Biochemist: The target is bacterial ribosomal RNA large subunit methyltransferase H: MNIVLLCMGKTQEPYLREGILEYEKRLIRYVGYKRLELPDLKNTSSLSCDQIKEKEGLLLLKNVKDSDHLVLFDEKGSTFTSKQMSYQIEQHMQKGTRNLVFAIGGAFGFSLPVRQRADAIWSLSSLTFPHQLVRLLCIEQLYRCLTIIKGEAYHHQ

The starting design is a 63-residue minibinder: MSKEAEEALAIIKRLNAGDLSREEQEELVKQVVKLLVKILKKGEMPDFEYVLQELKDWLQKNQ

Folding the sequences together gives this model.
Amino acid sequence: MNIVLLCMGKTQEPYLREGILEYEKRLIRYVGYKRLELPDLKNTSSLSCDQIKEKEGLLLLKNVKDSDHLVLFDEKGSTFTSKQMSYQIEQHMQKGTRNLVFAIGGAFGFSLPVRQRADAIWSLSSLTFPHQLVRLLCIEQLYRCLTIIKGEAYHHQ
Amino acid sequence: MSKEAEEALAIIKRLNAGDLSREEQEELVKQVVKLLVKILKKGEMPDFEYVLQELKDWLQKNQ
């Protein structure tokens, strides 16, 4: 099984890039993994939030295969403990899911077509953070889940 | 405990005081995350895990 972190837009802040890279070094020891950062939209100053979400959604879905299991990280998604989330990931490993794709949208969230395509929607927090901070939190959570699956000491419940 | 971890916990204590605007909360969370990345790069994993859990606990309480 491979995990794909699918991000709408490039990670802007150097400290976020550094933190993400540090966790990715750890993550690749447990699972096939990649991060795919889609290009930022251009000329958005005249677009509404809904127009931006629609354009981002088309680009996101273009990078998702029909066979991919798509999970959205979104504030309105299901909440899990780390143990519950690790169980979900472990079930995908056991049933032979090829690509488990975690999507992180732009600042305005996901379009309806993206939500309709999603196989699941998960939440880390209901707070409004800069959307790129969510990238680091997602990677840390994925790493924590993998350590739980493998029975290592990183996680604390 | 490292200086970065002590500084981050002090910021989380301010977050837990509950008298901040949303904008102030987001700025302080950004500062905690910057400190967490420094701790992580130093390989100080017990401090990292402790501070991260305190931040996560605050995030969940403010849902």

Where does it sit?

Structural biologist: Its second and third helices lie against helical stretches of the target, from Y15 to R26 and from L133 to R144, and reach the loops around target F129 and Y154. All structures and outcomes here are computed predictions, with no experimental confirmation.

Biochemist: The starting design is our running best. What happens with L40K and K56D?

Structural biologist: Binder L40 rests on target E22 and Y23, while binder K56 forms a salt bridge with target E140, close to target R144. Predicted binding is about the same, so neither mutation is kept. The binder shifts, bringing its K40 against target Y15 and E18. Its D56 pairs with target R144 but sits near target E140, perhaps trading one mix of attraction and repulsion for another.

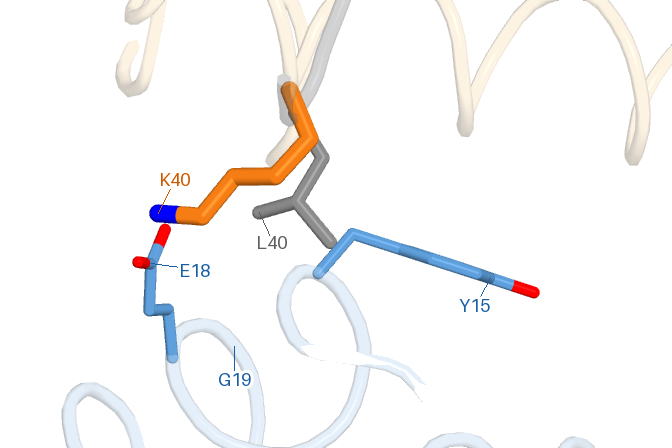
L40K near target Y15, E18 and G19, with the old binder laid onto the new pose, the old side chain gray, the new one orange and target residues blue. Throughout, dashed lines are the polar contacts of just the one model drawn; the text counts only contacts that most of the models share.

Biochemist: What about N62G?

Structural biologist: Binder N62 is a loop residue with no lasting target contact. Expected affinity is essentially unchanged, and the running best stays. The glycine only grazes target L127, which suggests little is at stake here.

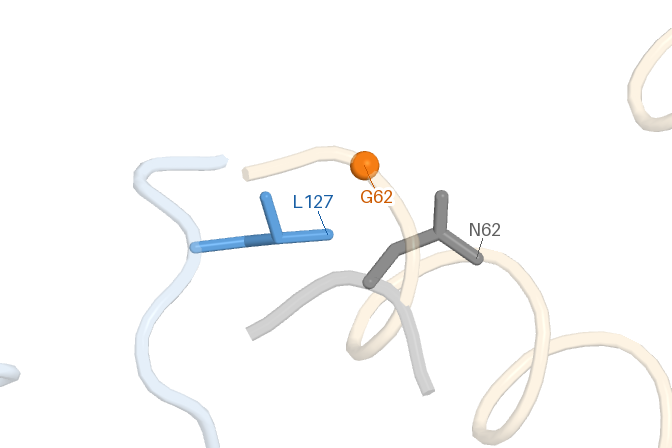
N62G beside target L127.

Biochemist: And V29E with L59F?

Structural biologist: Binder V29, in helix 2, has no steady partner, and binder L59, in helix 3, touches target F129. The pair is predicted to leave binding much as it was and is dropped. The glutamate finds no partner either. The phenylalanine spreads over target F129, P130 and L133, but wider coverage brings no evident benefit in this combination.

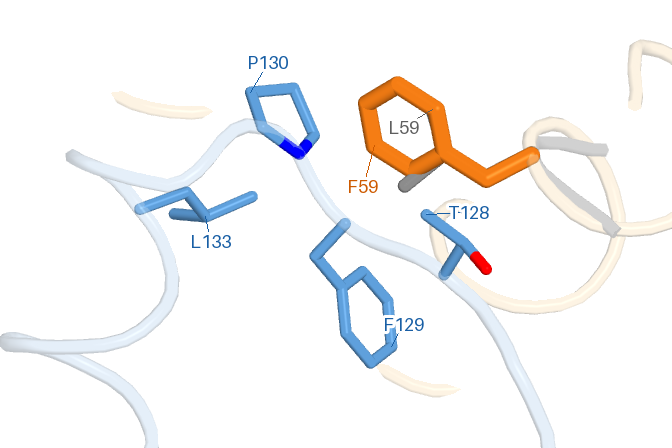
L59F with target T128, F129, P130 and L133, the old binder laid onto the new pose.

Biochemist: What does V29T do?

Structural biologist: It replaces the same unengaged valine, makes no appreciable difference to predicted binding, and is not retained. The threonine does reach target F129, though that contact apparently adds little.

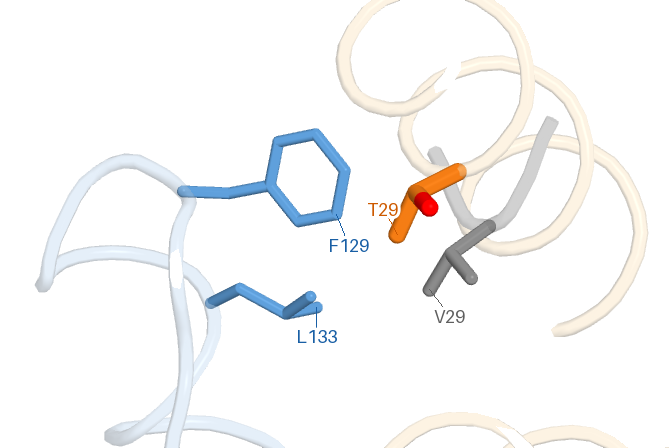
V29T near target F129 and L133.

Biochemist: How about V29I with M45D?

Structural biologist: Binder V29 still lacks a partner, while binder M45, in helix 3, lies against target Y154. This design is predicted to improve binding and becomes the running best. Binder D45 keeps the tyrosine contact and adds a salt bridge to target R26. Binder I29 brushes target P130, and binder F48 now meets target E140. The new charge pair is a plausible reason, but neither mutation is isolated.

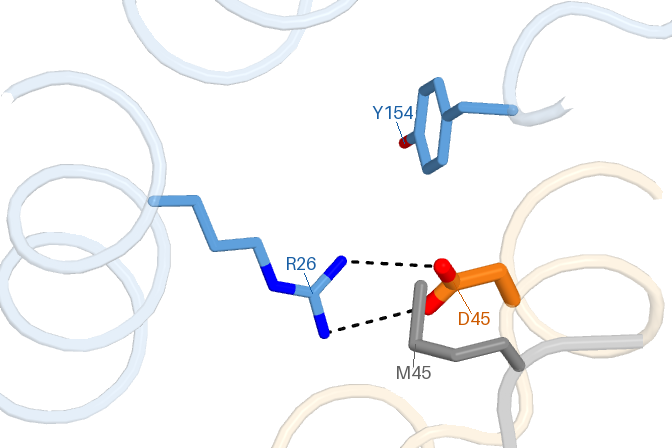
M45D with target R26 and Y154.

Biochemist: On that background, what does D19G do?

Structural biologist: Binder D19 sits in a loop and does not engage the target. Affinity is expected to stay level, so the aspartate remains. Glycine makes no steady contact either, and binder L52 loses touch with target L137 at no apparent cost.

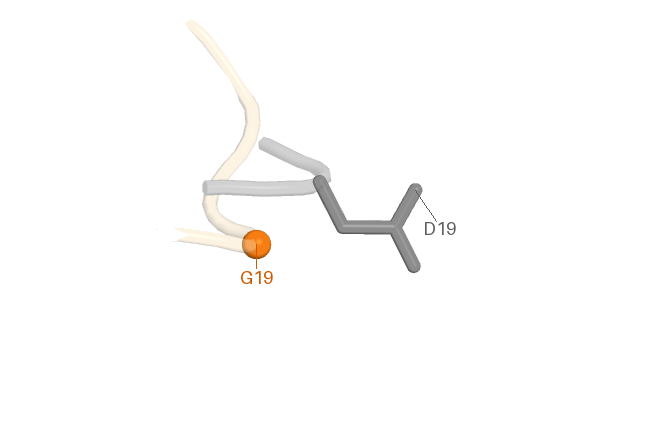
D19G, with no target residue close enough to draw.

Biochemist: And L40N?

Structural biologist: Binder L40, in helix 2, nestles against target G19, E22 and Y23. The mutation is predicted to impair binding severely and is rejected. No reliable pose emerges, so there are no new contacts to read. A short, polar asparagine probably cannot supply the nonpolar surface of leucine, whereas the lysine tolerated earlier at least has a long hydrocarbon stem.

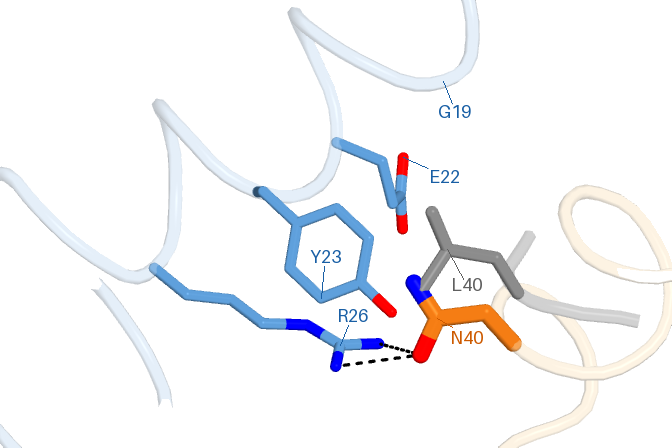
L40N with target G19, E22, Y23 and R26.

Biochemist: What happens with V37T?

Structural biologist: Binder V37, in helix 2, touches target Y15, E18 and G19. The mutation is expected to enhance affinity greatly, and it joins the running best. Threonine stays on target E18 and G19. Elsewhere, binder R22 gains target F129, binder E26 gains target P130, and binder V33 moves from target L133 to L136, although binder D45 loses its salt bridge. Threonine has valine's shape with a hydroxyl replacing a methyl, which may suit the neighboring glutamate and let the helix settle differently. The contacts alone do not explain so large an effect.

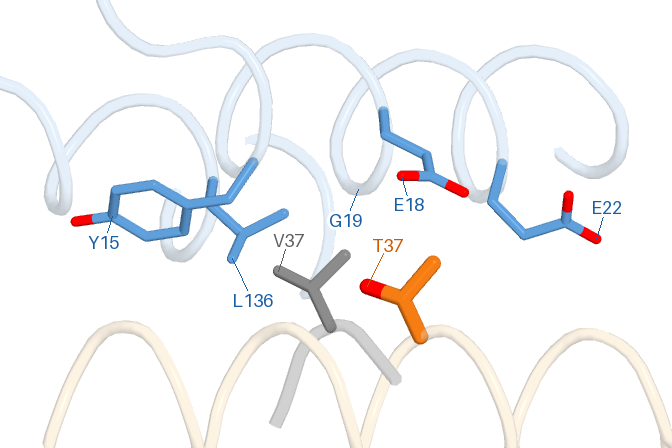
V37T among target Y15, E18, G19, E22 and L136.

Biochemist: What about L52F with Q63S?

Structural biologist: Binder L52, in helix 3, leans on target E140, and binder Q63, at the chain's end, hydrogen-bonds to the backbone of target S126. Together the mutations are expected to reduce affinity, and both are discarded. The phenylalanine reaches target Y23, L137 and E140, while the serine only skims target T128. Losing the hydrogen bond may outweigh the added packing, or the rigid ring may fit awkwardly.

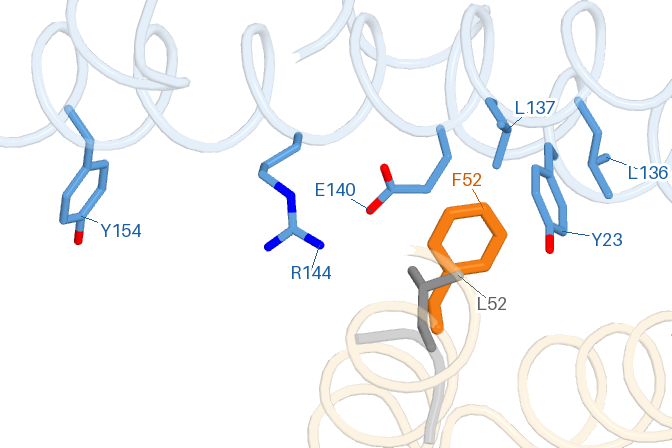
L52F with target residues including Y23, L137 and E140.

Biochemist: And Q53D?

Structural biologist: Binder Q53, in helix 3, has no regular contact with the target. The change is predicted to impair binding, so the running best stands. Yet the aspartate forms a salt bridge with target R144, and binder D45 regains target R26, so the contacts do not account for the loss. Possibly the new charge competes with binder E49, which already pairs with target R144.

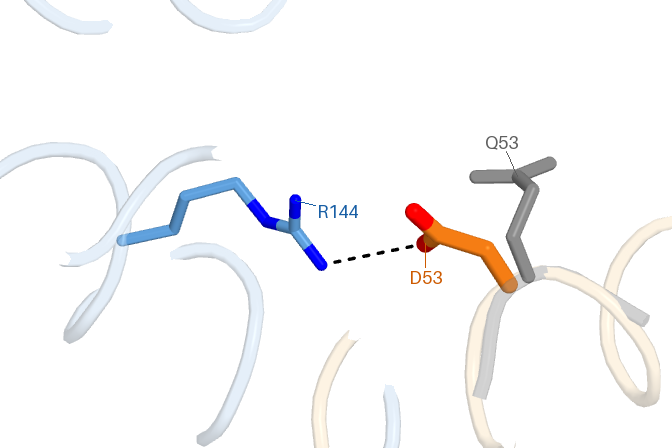
Q53D beside target R144.

Biochemist: How do R22L and K56H fare?

Structural biologist: Binder R22, in helix 2, lies on target F129. Binder K56, in helix 3, touches target L137 and pairs with target E140. This design is expected to reduce affinity sharply and is set aside. The pose shifts, the leucine has no steady contact, and binder E26 and I29 lose contacts with target F129 and P130, respectively. The histidine touches target E140 and hydrogen-bonds to target Q141, but the salt bridge is gone. Since the earlier design containing K56D held level, loosening at the loop may matter, though either mutation could be responsible.

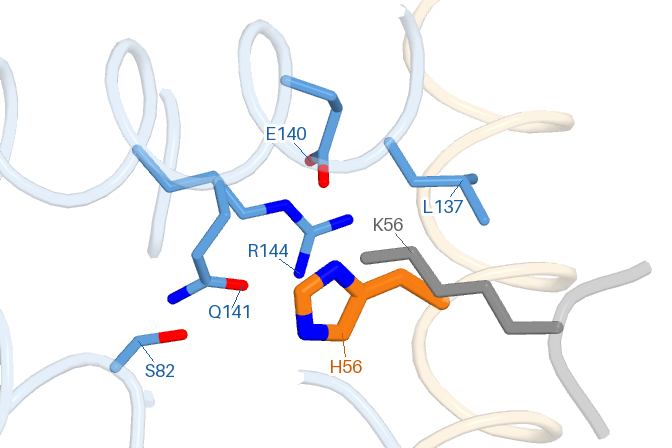
K56H with target S82, L137, E140, Q141 and R144.

Biochemist: What about K41E with E49A?

Structural biologist: Binder K41, in helix 2, pairs with target E18 and touches target E22, while binder E49, in helix 3, pairs with target R144. The mutations are predicted to impair binding greatly and are not kept. The binder can no longer be placed with confidence. The likely trouble is removing those salt bridges while putting a negative charge beside target glutamates, but each mutation's share is unknown.

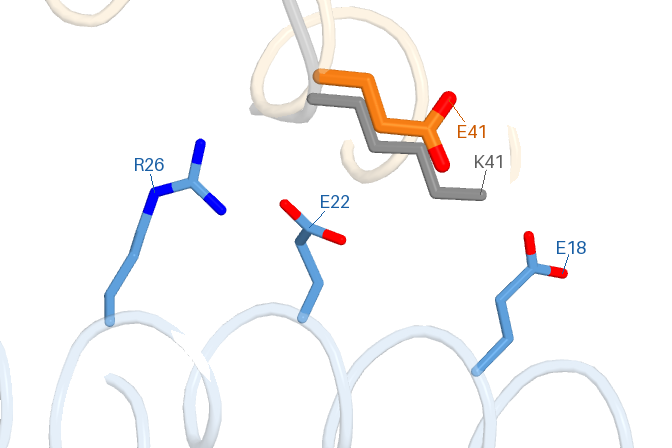
K41E near target E18, E22 and R26, with the variant laid onto the earlier design's pose.

Biochemist: And I39A with E54A?

Structural biologist: Neither binder I39, in helix 2, nor binder E54, in helix 3, consistently touches the target. The design is expected to reduce affinity substantially, leaving the running best in place. It adopts a different pose, with binder A54 against target L136. One or both original residues may support the binder's own fold and so help position its helices.

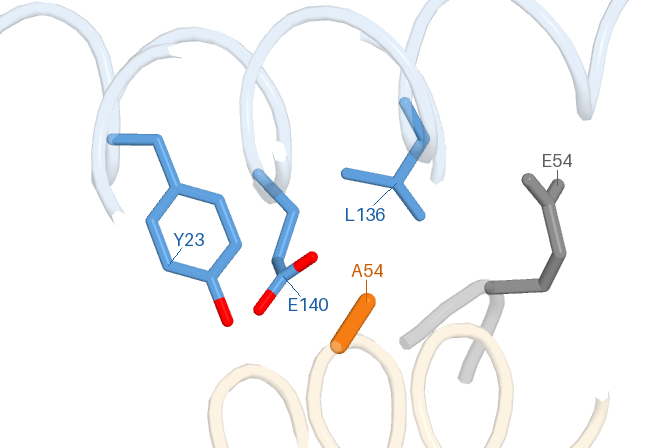
E54A with target Y23, L136 and E140, the old binder laid onto the new pose.

Biochemist: What do K30L and F48M do?

Structural biologist: Binder K30, in helix 2, lies along target Y15, and binder F48, in helix 3, meets target Y154. The pair is predicted to impair binding severely and is dropped. The pose is too uncertain to interpret. Lysine can favor an aromatic ring through its charge, and phenylalanine through ring packing, so losing either interaction could contribute.

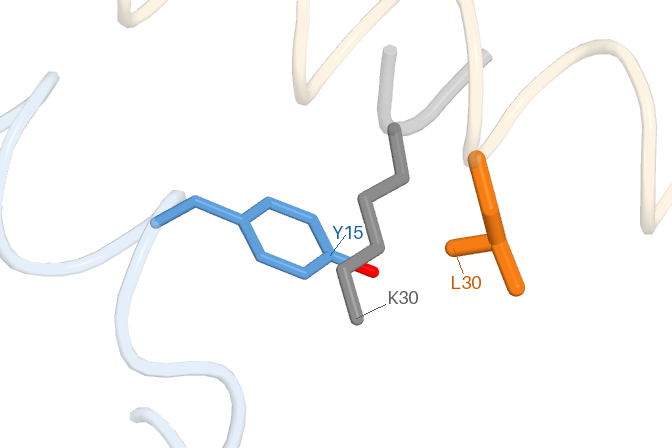
K30L beside target Y15.

Biochemist: How about L40W with L52M?

Structural biologist: Binder L40 now touches target E22, Y23 and R26, with a hydrogen bond from its backbone to that arginine. Binder L52 rests on target E140. This design is expected to enhance affinity and becomes the running best. Tryptophan keeps the leucine's contacts, extends to target Y143 and Y154, and hydrogen-bonds to the backbone of target E22. Methionine touches target L137 and E140, and binder D45 recovers target R26 and Y154. The large ring seems suited to this tyrosine-rich patch, though the flexible methionine may share the credit.

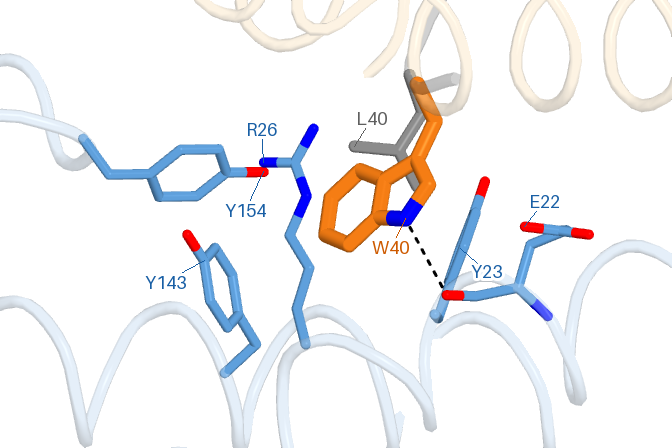
L40W among target E22, Y23, R26, Y143 and Y154.

Biochemist: And R22H with K34Q?

Structural biologist: In helix 2, binder R22 touches target F129 and binder K34 touches target Y15. Predicted binding hardly moves, so neither mutation is adopted. Both replacements keep the same partners, suggesting that these contacts do not require a full positive charge.

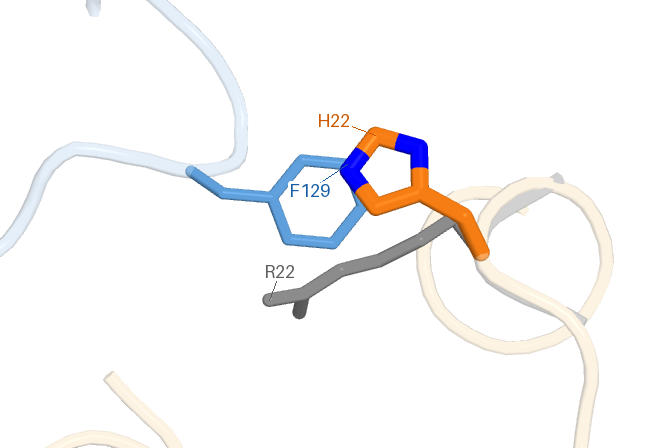
R22H beside target F129.

Biochemist: Which design is best overall?

Structural biologist: The one carrying V29I, V37T, L40W, M45D and L52M, which together are predicted to improve binding greatly over the start, with a confidently modelled interface: MSKEAEEALAIIKRLNAGDLSREEQEELIKQVVKLLTKIWKKGEDPDFEYVMQELKDWLQKNQ

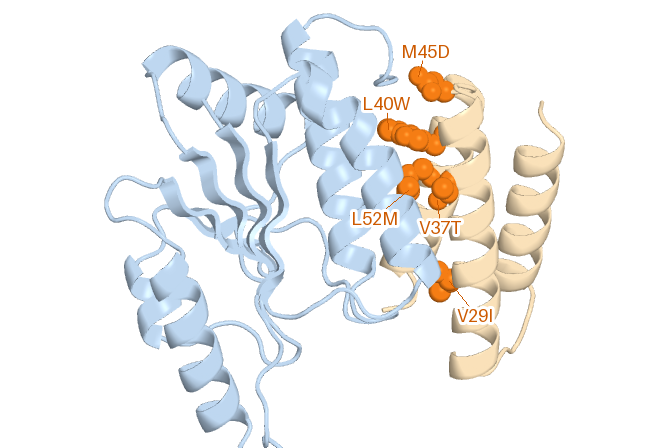
The whole final complex, with the target pale blue, the binder pale orange and side chains that differ from the start as orange spheres.

Biochemist: So what does this target want from a binder?

Structural biologist: Along binder helix 2, the predictions favor a small, polar threonine at 37 against target E18 and G19, the clearest gain from a single mutation. At 40 they favor ample nonpolar surface, with tryptophan reaching the target's tyrosines. Binder K30, V33 and K34 cover target Y15, while binder R22, E26 and I29 hold the loop at target F129 and P130.

Along helix 3, they favor acidic residues at binder 45 and 49, facing target R26 and R144. The best design also has an aromatic ring at 48, a flexible methionine at 52 and a lysine at 56, all around target E140. Several of these preferences rest on paired mutations and remain tentative.

The predictions argue against asparagine at binder 40 and aspartate at binder 53. Paired mutations also caution against removing the salt bridges of binder K41 and E49, replacing binder K30 and F48, combining R22L with K56H or L52F with Q63S, and trimming binder I39 and E54 merely because they do not touch the target.